A binder for this site on the bacterial small ribosomal subunit protein uS19 has a mixed chemical problem to solve. Aromatic and aliphatic side chains lie among glutamates, histidines, an asparagine and a lysine, spread over helices, strands and loops. Covering the nonpolar groups releases water favorably, but covering their polar neighbors carries a cost unless the binder replaces the hydrogen bonds that water supplied.

The target sequence: MNGTGQKKPIKTWARRADIQPEFVGHTFAVHNGSQFIPVFITENMVGHKLGEFSPTKKFRIHGGKLAKTEEK

The starting binder, an antibody Fv: VH: QVKLVESGGGVVQPGRSLRLSCEASGFTSSSGGLHWVRQAPGKGLEWVAVIYFKEDNKYYADSVKGRFTISRDNSKNTVFMQMDSLRAEDTAVYYCHRPEYRSGRIFDYWGQGTLVTVSS VL: DIQMTQSPSTLSASVGDRVTITCRASQFINDLLAWYQQKPGKAPKLLIYKASRLHSGVPSRFSGSGSETHFTLTISSLQPDDVATYYCQESYSPPSTFGQGTKVEIK

The two are predicted to dock like this:
Amino acid sequence: MNGTGQKKPIKTWARRADIQPEFVGHTFAVHNGSQFIPVFITENMVGHKLGEFSPTKKFRIHGGKLAKTEEK
Amino acid sequence: QVKLVESGGGVVQPGRSLRLSCEASGFTSSSGGLHWVRQAPGKGLEWVAVIYFKEDNKYYADSVKGRFTISRDNSKNTVFMQMDSLRAEDTAVYYCHRPEYRSGRIFDYWGQGTLVTVSS
Amino acid sequence: DIQMTQSPSTLSASVGDRVTITCRASQFINDLLAWYQQKPGKAPKLLIYKASRLHSGVPSRFSGSGSETHFTLTISSLQPDDVATYYCQESYSPPSTFGQGTKVEIK
């Protein structure tokens, strides 16, 4: 992703892709099985997989605690 | 032999401006970002701002939004922080910080800091 | 913004003691937490990154654990060289917040 002047999320289904150093500072829209979740890549995410930050429907982060979410 | 050197600190009156510089040498990567972290005398560390190099994405702590502006020169060797409308609570040592992942390892670079004192 | 609450604020222990410092995030941060050591007049020094990974050159008596919102830094056998202030930092999303610090002293 090499947008200039504007940040545009890269849509992807590649949840198992390893986060590379080149990804830092970009936003990916990572599919979680039902929708794309925006994930801004920070330095410490390098070496994680993209899907770790776009959780599937069982639990999601909500207001500082985990909340169970049911798929519609 | 990567090195970060801050400069531009000094003593100023409230409401005035300063421009800090962080000169980076020995870096060859265009990925990642450079952060400013400050520490008021006798207090803890406070993250202030970042510029990410790929798209010049910039983020600021709420305490400085609208007053501080982070930028870099076209050579990408120097990152600046323009500090406008300075307040007494901005008094701190300002560090530049670059965490960088390469070849599966982290390299954590800090400058030595530059002191900013805001007082009447 | 993510808030990082660190405890205790000050810790006093004897040489050889096991020391534990805790850090709690106001929301989920995966394992994206770092621990720093800072001595007076010096820049912070990275000890632990990604919650549990020891940075190069850091003595093995330092260890980190935890995930999600609750994290610990442990010094298995406190040494005089470990007198310092310790900070946790999250890097889940900007702003990248520090805890308020824990000052460790030898009694």

All structures and outcomes here come from a model, and experiments might show something different. Residues are numbered sequentially along each chain, not by a standard antibody scheme.

At the start, the heavy chain meets the target around V24, G25, H26, F40 and E43, while the light chain covers target T42, M45, H48 and F53. Both reach target N44. Each mutant is built on the incumbent, the best design so far, and compared with it.

## Mutant 1: heavy-chain E55D

Computed against the incumbent, heavy-chain E55D is flat for binding. The glutamate, in CDR-H2, lies against target H26 and hydrogen-bonds to it. Aspartate, a methylene shorter, keeps that bond and trades the packing for contact with target K7, including a salt bridge. An ion pair near solvent often only repays the cost of stripping water from its charges, which may explain the tie. The starting design remains the incumbent.

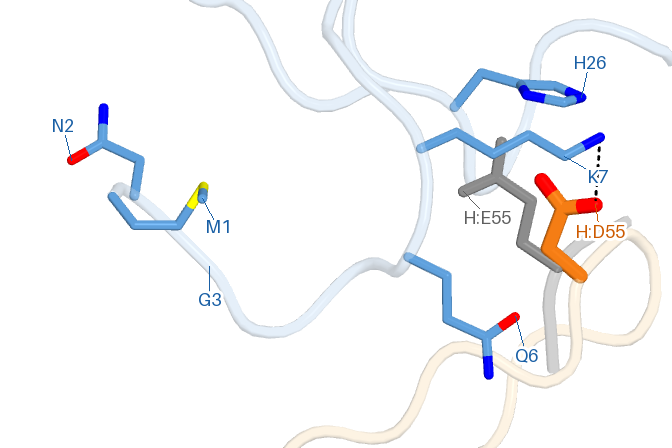
Heavy-chain E55D near target K7 and H26, with the old side chain in gray, the new one in orange and target residues in blue. Here and below, any dashes link polar atoms that lie close in one sampled model; the discussion ignores those that don't recur across predictions.

## Mutant 2: heavy-chain Y52H

As a result of heavy-chain Y52H, predicted affinity is neither gained nor lost. This CDR-H2 tyrosine rests against target V24, G25, F40 and E43, and hydrogen-bonds to the glutamate. Histidine gives up the packing with E43 but preserves everything else. A smaller flat ring with a hydrogen-bond donor apparently does much the same job. Tyrosine stays.

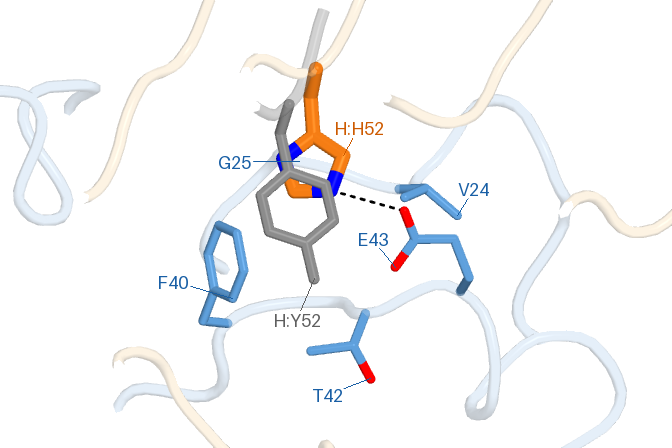
Heavy-chain Y52H among target V24, G25, F40 and E43.

## Mutant 3: heavy-chain Y101R

One would expect the heavy-chain Y101R mutant to bind about as tightly as the incumbent. From CDR-H3, the tyrosine lies across target E43, N44 and V46 and hydrogen-bonds to N44. Arginine reproduces all of this, plausibly because it also combines a nonpolar stretch with a polar tip. Its charge forms no salt bridge with target E43, and the swap is not kept.

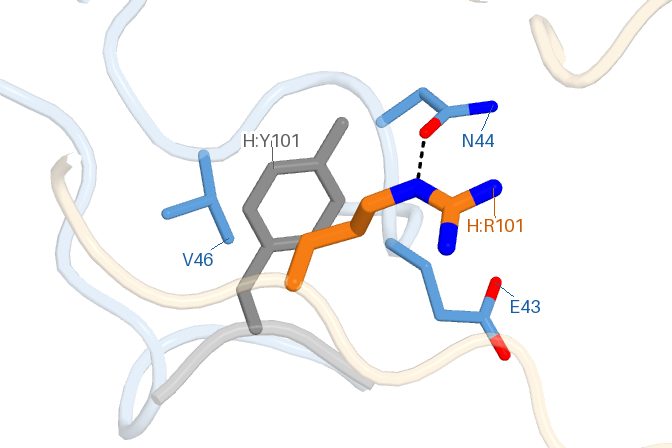
Heavy-chain Y101R beside target E43, N44 and V46.

## Mutant 4: heavy-chain G33N

Heavy-chain G33N is expected to weaken binding. The glycine, in CDR-H1, only grazes target E43. With asparagine there, the model cannot place the antibody reliably, so there are no trustworthy new contacts to explain the loss. A short polar amide might sit poorly in this spot, but that is conjecture. Glycine is retained.

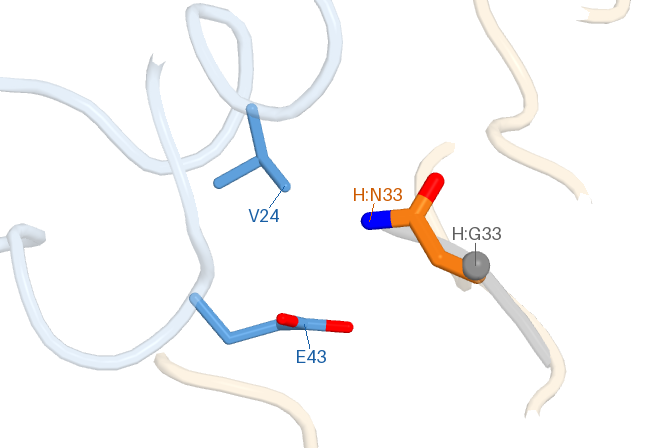
Heavy-chain G33N near target V24 and E43, with the mutant laid onto the earlier design's pose.

## Mutant 5: light-chain Q27I

The model suggests that light-chain Q27I leaves affinity where it was. The CDR-L1 glutamine has no consistent partner on the target, and isoleucine just brushes target K65. Elsewhere, heavy-chain N57 loses touch with target K7. Added hydrophobicity presumably helps little when it has so little surface to cover. The incumbent stands.

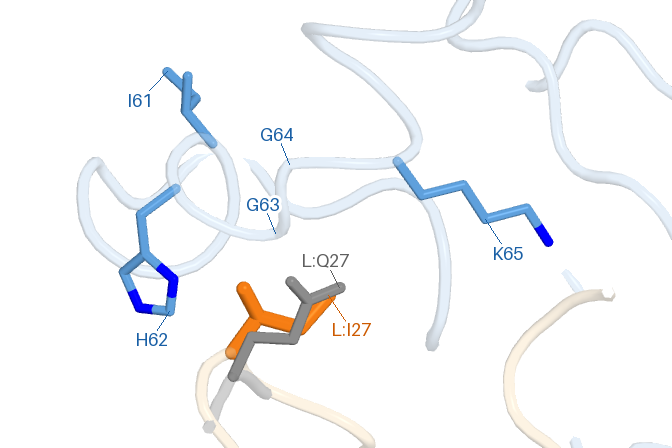
Light-chain Q27I and the target segment from I61 to K65.

## Mutant 6: heavy-chain S31A

Set against the incumbent, heavy-chain S31A computes as neutral for binding. The CDR-H1 serine makes only glancing contact with target P21 and E22. Alanine settles against the proline ring, a reasonable partner for a methyl group, while heavy-chain N57 again parts from target K7. These changes seem too small to matter, and serine remains.

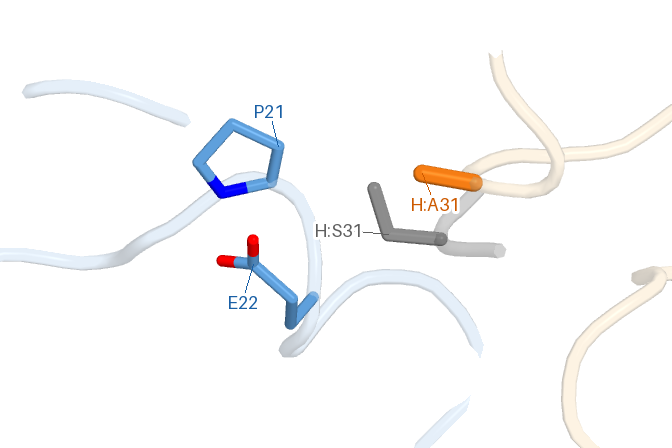
Heavy-chain S31A next to target P21 and E22.

## Mutant 7: light-chain S91V

Light-chain S91V brings neither a gain nor a loss in predicted affinity. This CDR-L3 serine hydrogen-bonds to target T42 through its backbone, and both touches and hydrogen-bonds to target N44. Valine keeps the backbone bond and the packing but loses the bond to N44. The serine hydroxyl therefore looks dispensable, although valine offers no advantage and is not adopted.

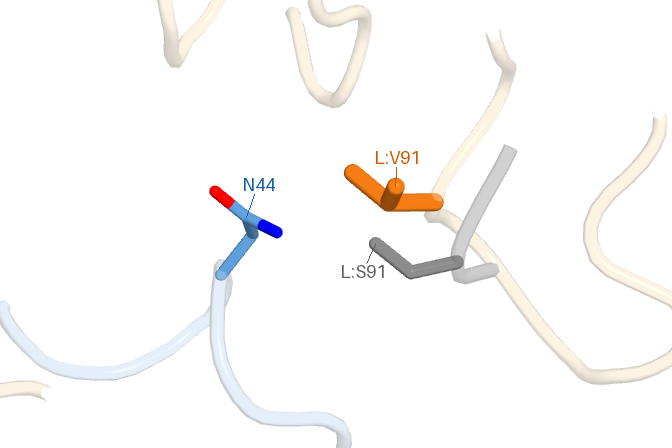
Light-chain S91V beside target N44.

## Mutant 8: heavy-chain Y101H

The heavy-chain Y101H mutant should, by the model, hold the target just as tightly as the incumbent. Histidine still meets target E43 and V46, but it drops tyrosine's contact with target N44 and hydrogen-bonds to the backbone of E43 instead. Tyrosine, arginine and histidine thus perform alike here, suggesting that no particular hydrogen bond from this position is essential. The incumbent is unchanged.

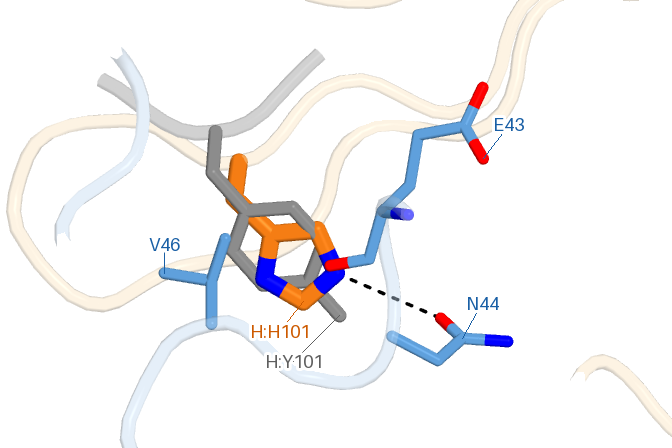
Heavy-chain Y101H with target E43, N44 and V46.

## Mutant 9: light-chain L32I

Light-chain L32I is expected to leave binding as is. Both isomers reach from CDR-L1 to target N44, M45, H48 and F53, a patch with ample nonpolar surface for an aliphatic group.

Around the swap, light-chain N30 gains a hydrogen bond to the backbone of target E52, and light-chain Y92 reaches target M45. Meanwhile heavy-chain Y52 loses its bond to target E43, and heavy-chain Y101 loses both its contact with E43 and its bond to target N44. The gains and losses may cancel. Leucine stays.

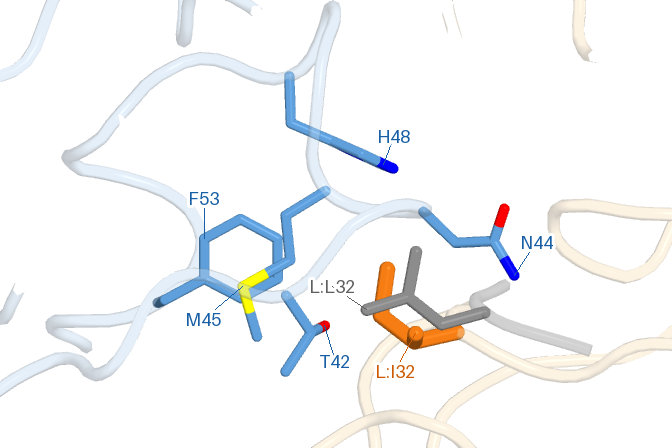
Light-chain L32I among target N44, M45, H48 and F53.

## Mutant 10: heavy-chain K54F

The model suggests that heavy-chain K54F leaves affinity higher than before. The CDR-H2 lysine leans on target E22 and H26 without forming a salt bridge. Phenylalanine instead lies against target K7, G25 and H26. Nearby, heavy-chain E55 picks up target Q6, and heavy-chain N57 lets go of K7.

A glycine leaves its backbone exposed, giving a flat ring somewhere to rest, and a histidine offers a second ring to lean on. Phenylalanine probably suits that surface better than a flexible, charged chain. This mutant becomes the incumbent.

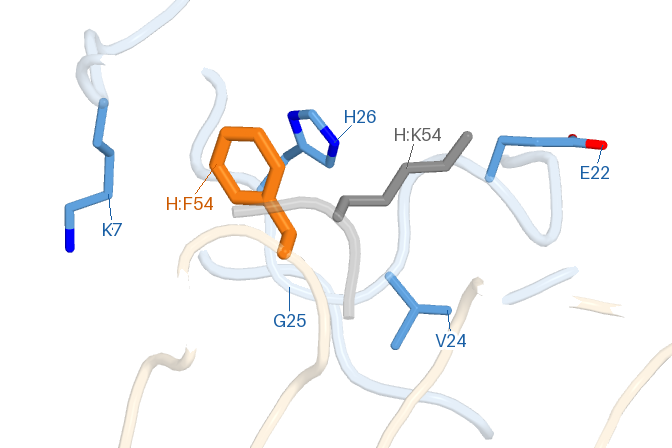
Heavy-chain K54F near target K7, E22, G25 and H26.

## Mutant 11: light-chain S93R

Computed against the new incumbent, light-chain S93R makes no real difference to binding. Serine and arginine alike merely skim target T42 from CDR-L3. The longer, charged side chain finds no new partner and probably stays largely in water. The swap is set aside.

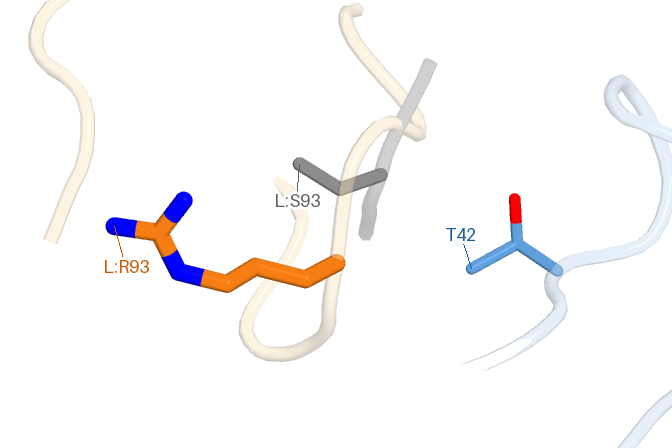
Light-chain S93R near target T42.

## Mutant 12: heavy-chain Y52R

With heavy-chain Y52R, a large amount of predicted affinity is lost. In the incumbent, the tyrosine covers target V24, G25 and F40 and hydrogen-bonds to target E43. The arginine mutant yields no dependable arrangement of the complex, so any explanation is tentative.

Arginine might seem a natural partner for the glutamate. However, histidine was tolerated here, which suggests that the largely nonpolar surroundings suit a ring better than a long, charged chain. Tyrosine is kept.

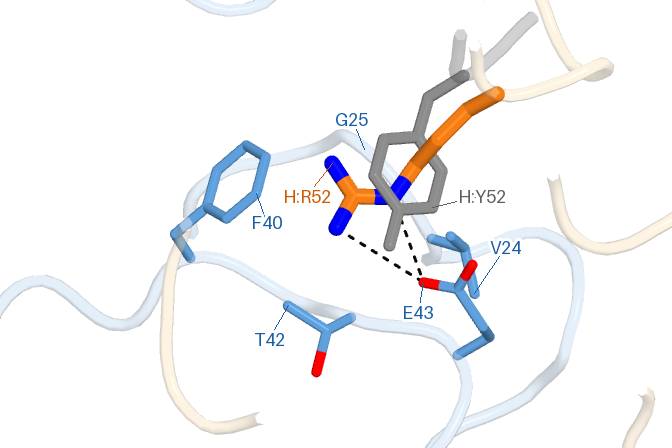
Heavy-chain Y52R with target V24, G25, F40 and E43.

## Mutant 13: heavy-chain F54W

One would expect heavy-chain F54W to match the incumbent in binding. Tryptophan retains phenylalanine's contact with target H26 but not those with target K7 and G25, and heavy-chain E55 loses target Q6. The larger ring may make up the difference on H26, the partner both aromatics share. With nothing gained, phenylalanine is carried forward.

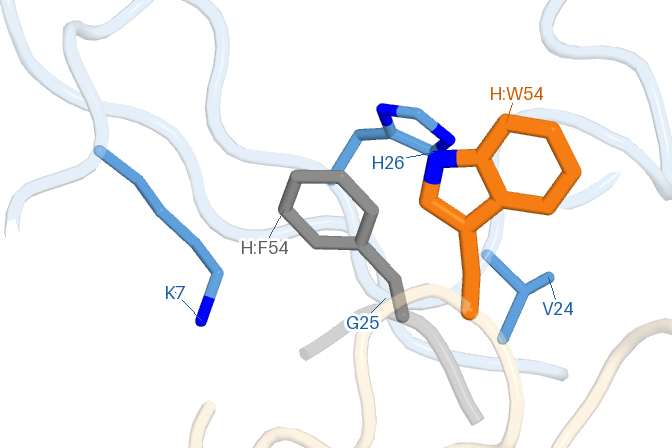
Heavy-chain F54W near target K7, G25 and H26.

## Mutant 14: light-chain F28W

Light-chain F28W is expected to improve binding. The CDR-L1 phenylalanine makes no lasting contact with the target, whereas tryptophan reaches target F53 and K65. An indole extends farther than a phenyl ring and can lie against both an aromatic neighbor and the methylenes of a lysine.

That added coverage is the likely source of the gain, which comes even though heavy-chain Y52 loses its hydrogen bond to target E43 and heavy-chain E55 loses target Q6. The incumbent now carries this swap along with heavy-chain K54F.

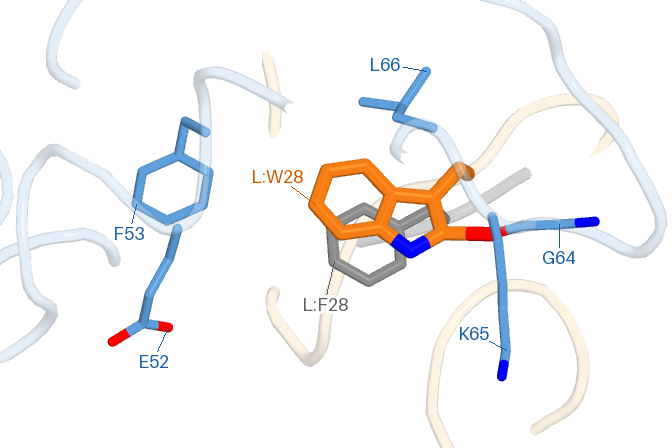
Light-chain F28W with target F53 and K65.

## Mutant 15: light-chain S91G

According to the model, light-chain S91G raises affinity for the target. In the incumbent, the serine touches target N44 but no longer hydrogen-bonds to it. Glycine gives up that contact and keeps the backbone bond to target T42. Across the interface, heavy-chain Y52 regains its packing and hydrogen bond with target E43.

Since valine was neutral here, the benefit may come from having no side chain at all, which could give target N44 room or let the loop settle. The swap joins the incumbent.

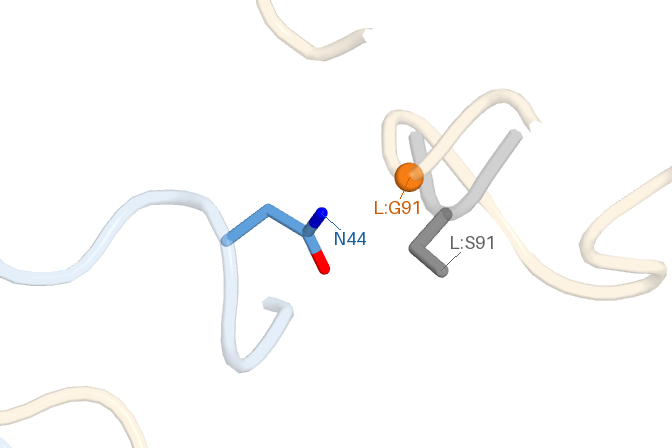
Light-chain S91G beside target N44.

## Mutant 16: heavy-chain G33Y and Y101I, light-chain N30H

Computed together against the incumbent, heavy-chain G33Y, heavy-chain Y101I and light-chain N30H are positive for binding. Heavy-chain Y33 lies against target V24 and E43, where glycine scarcely reached the glutamate. Heavy-chain I101 keeps tyrosine's contacts with target N44 and V46 but gives up target E43 and the hydrogen bond to N44. Light-chain H30 retains asparagine's contact with target F53 and also touches and hydrogen-bonds to target E52.

The antibody also sits somewhat differently: the backbone of light-chain G91 gains a hydrogen bond to target N44, and light-chain L32 moves off target H48.

The new rings plausibly add coverage, while isoleucine suits the target's valine, but no swap was tested alone and none can take the credit. Because tyrosine fits at heavy-chain 33, size alone is unlikely to explain the earlier loss with asparagine. All three swaps are carried forward.

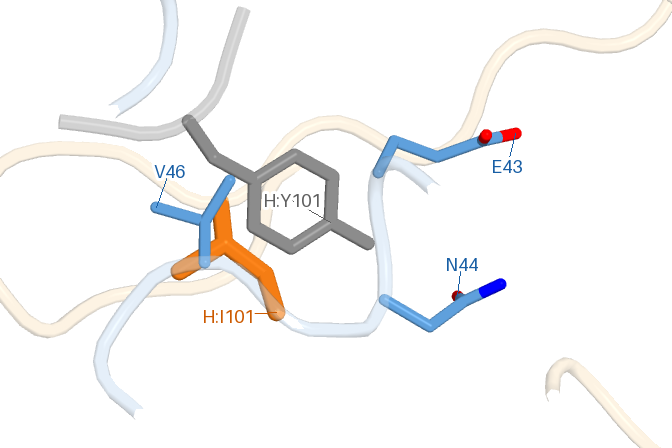
Heavy-chain Y101I beside target E43, N44 and V46.

## Mutant 17: light-chain K50I

As a result of light-chain K50I, modelled affinity neither rises nor falls. The CDR-L2 lysine hydrogen-bonds to the backbone of target V46 and rests against target H48. Isoleucine cannot make the bond but keeps the contact with H48, which light-chain D31 now presses against too. The extra packing may offset the missing bond. Lysine stays.

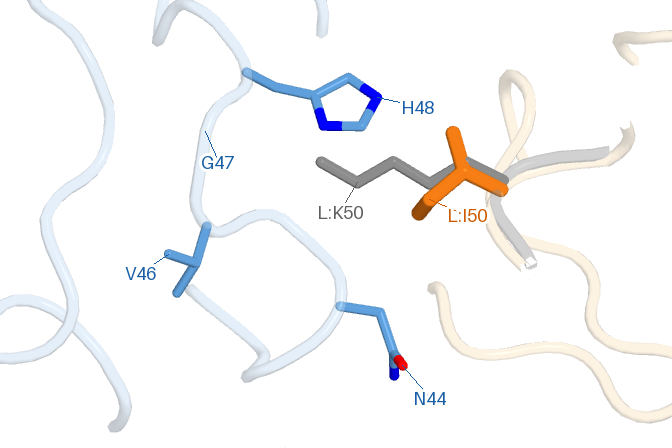
Light-chain K50I near target V46 and H48.

## What this target asks of a binder

The best design overall is mutant 16, which carries heavy-chain G33Y, K54F and Y101I with light-chain F28W, N30H and S91G. It is predicted to bind far better than the starting antibody, and the model is confident of its interface.

Its sequence: VH: QVKLVESGGGVVQPGRSLRLSCEASGFTSSSGYLHWVRQAPGKGLEWVAVIYFFEDNKYYADSVKGRFTISRDNSKNTVFMQMDSLRAEDTAVYYCHRPEIRSGRIFDYWGQGTLVTVSS VL: DIQMTQSPSTLSASVGDRVTITCRASQWIHDLLAWYQQKPGKAPKLLIYKASRLHSGVPSRFSGSGSETHFTLTISSLQPDDVATYYCQEGYSPPSTFGQGTKVEIK

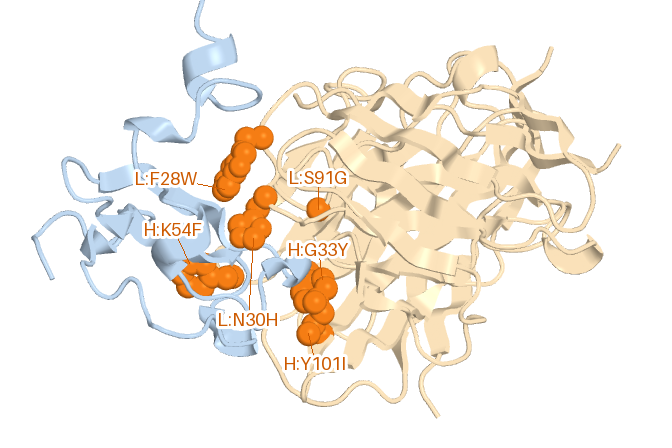
The whole final complex, with the target in pale blue, the binder in pale orange and side chains that differ from the start as orange spheres.

On the heavy chain, the predictions favor rings over the target's V24 to H26 stretch: tyrosine or histidine at 52, and phenylalanine or tryptophan at 54. Heavy-chain H35 and Y52 hydrogen-bond to target E43, and heavy-chain Y33 lies against it, though its separate contribution is unknown. Heavy-chain 101 accepts varied side chains, all of which touch target V46. Heavy-chain Y59 and light-chain P94 cover target F40 but were never varied.

On the light chain, the predictions favor enclosing target F53, with tryptophan at 28 and leucine or isoleucine at 32, accompanied in the best design by histidine at 30 and tyrosine at 92. They prefer glycine at light-chain 91, whose backbone hydrogen-bonds to target T42 and N44.

The swaps to avoid, by these predictions, are arginine at heavy-chain 52 and asparagine at heavy-chain 33. Added charges and small changes at the rim bring no computed benefit. The model mainly favors flat rings that reach the target's surface, with room left for backbone hydrogen bonds beside target N44.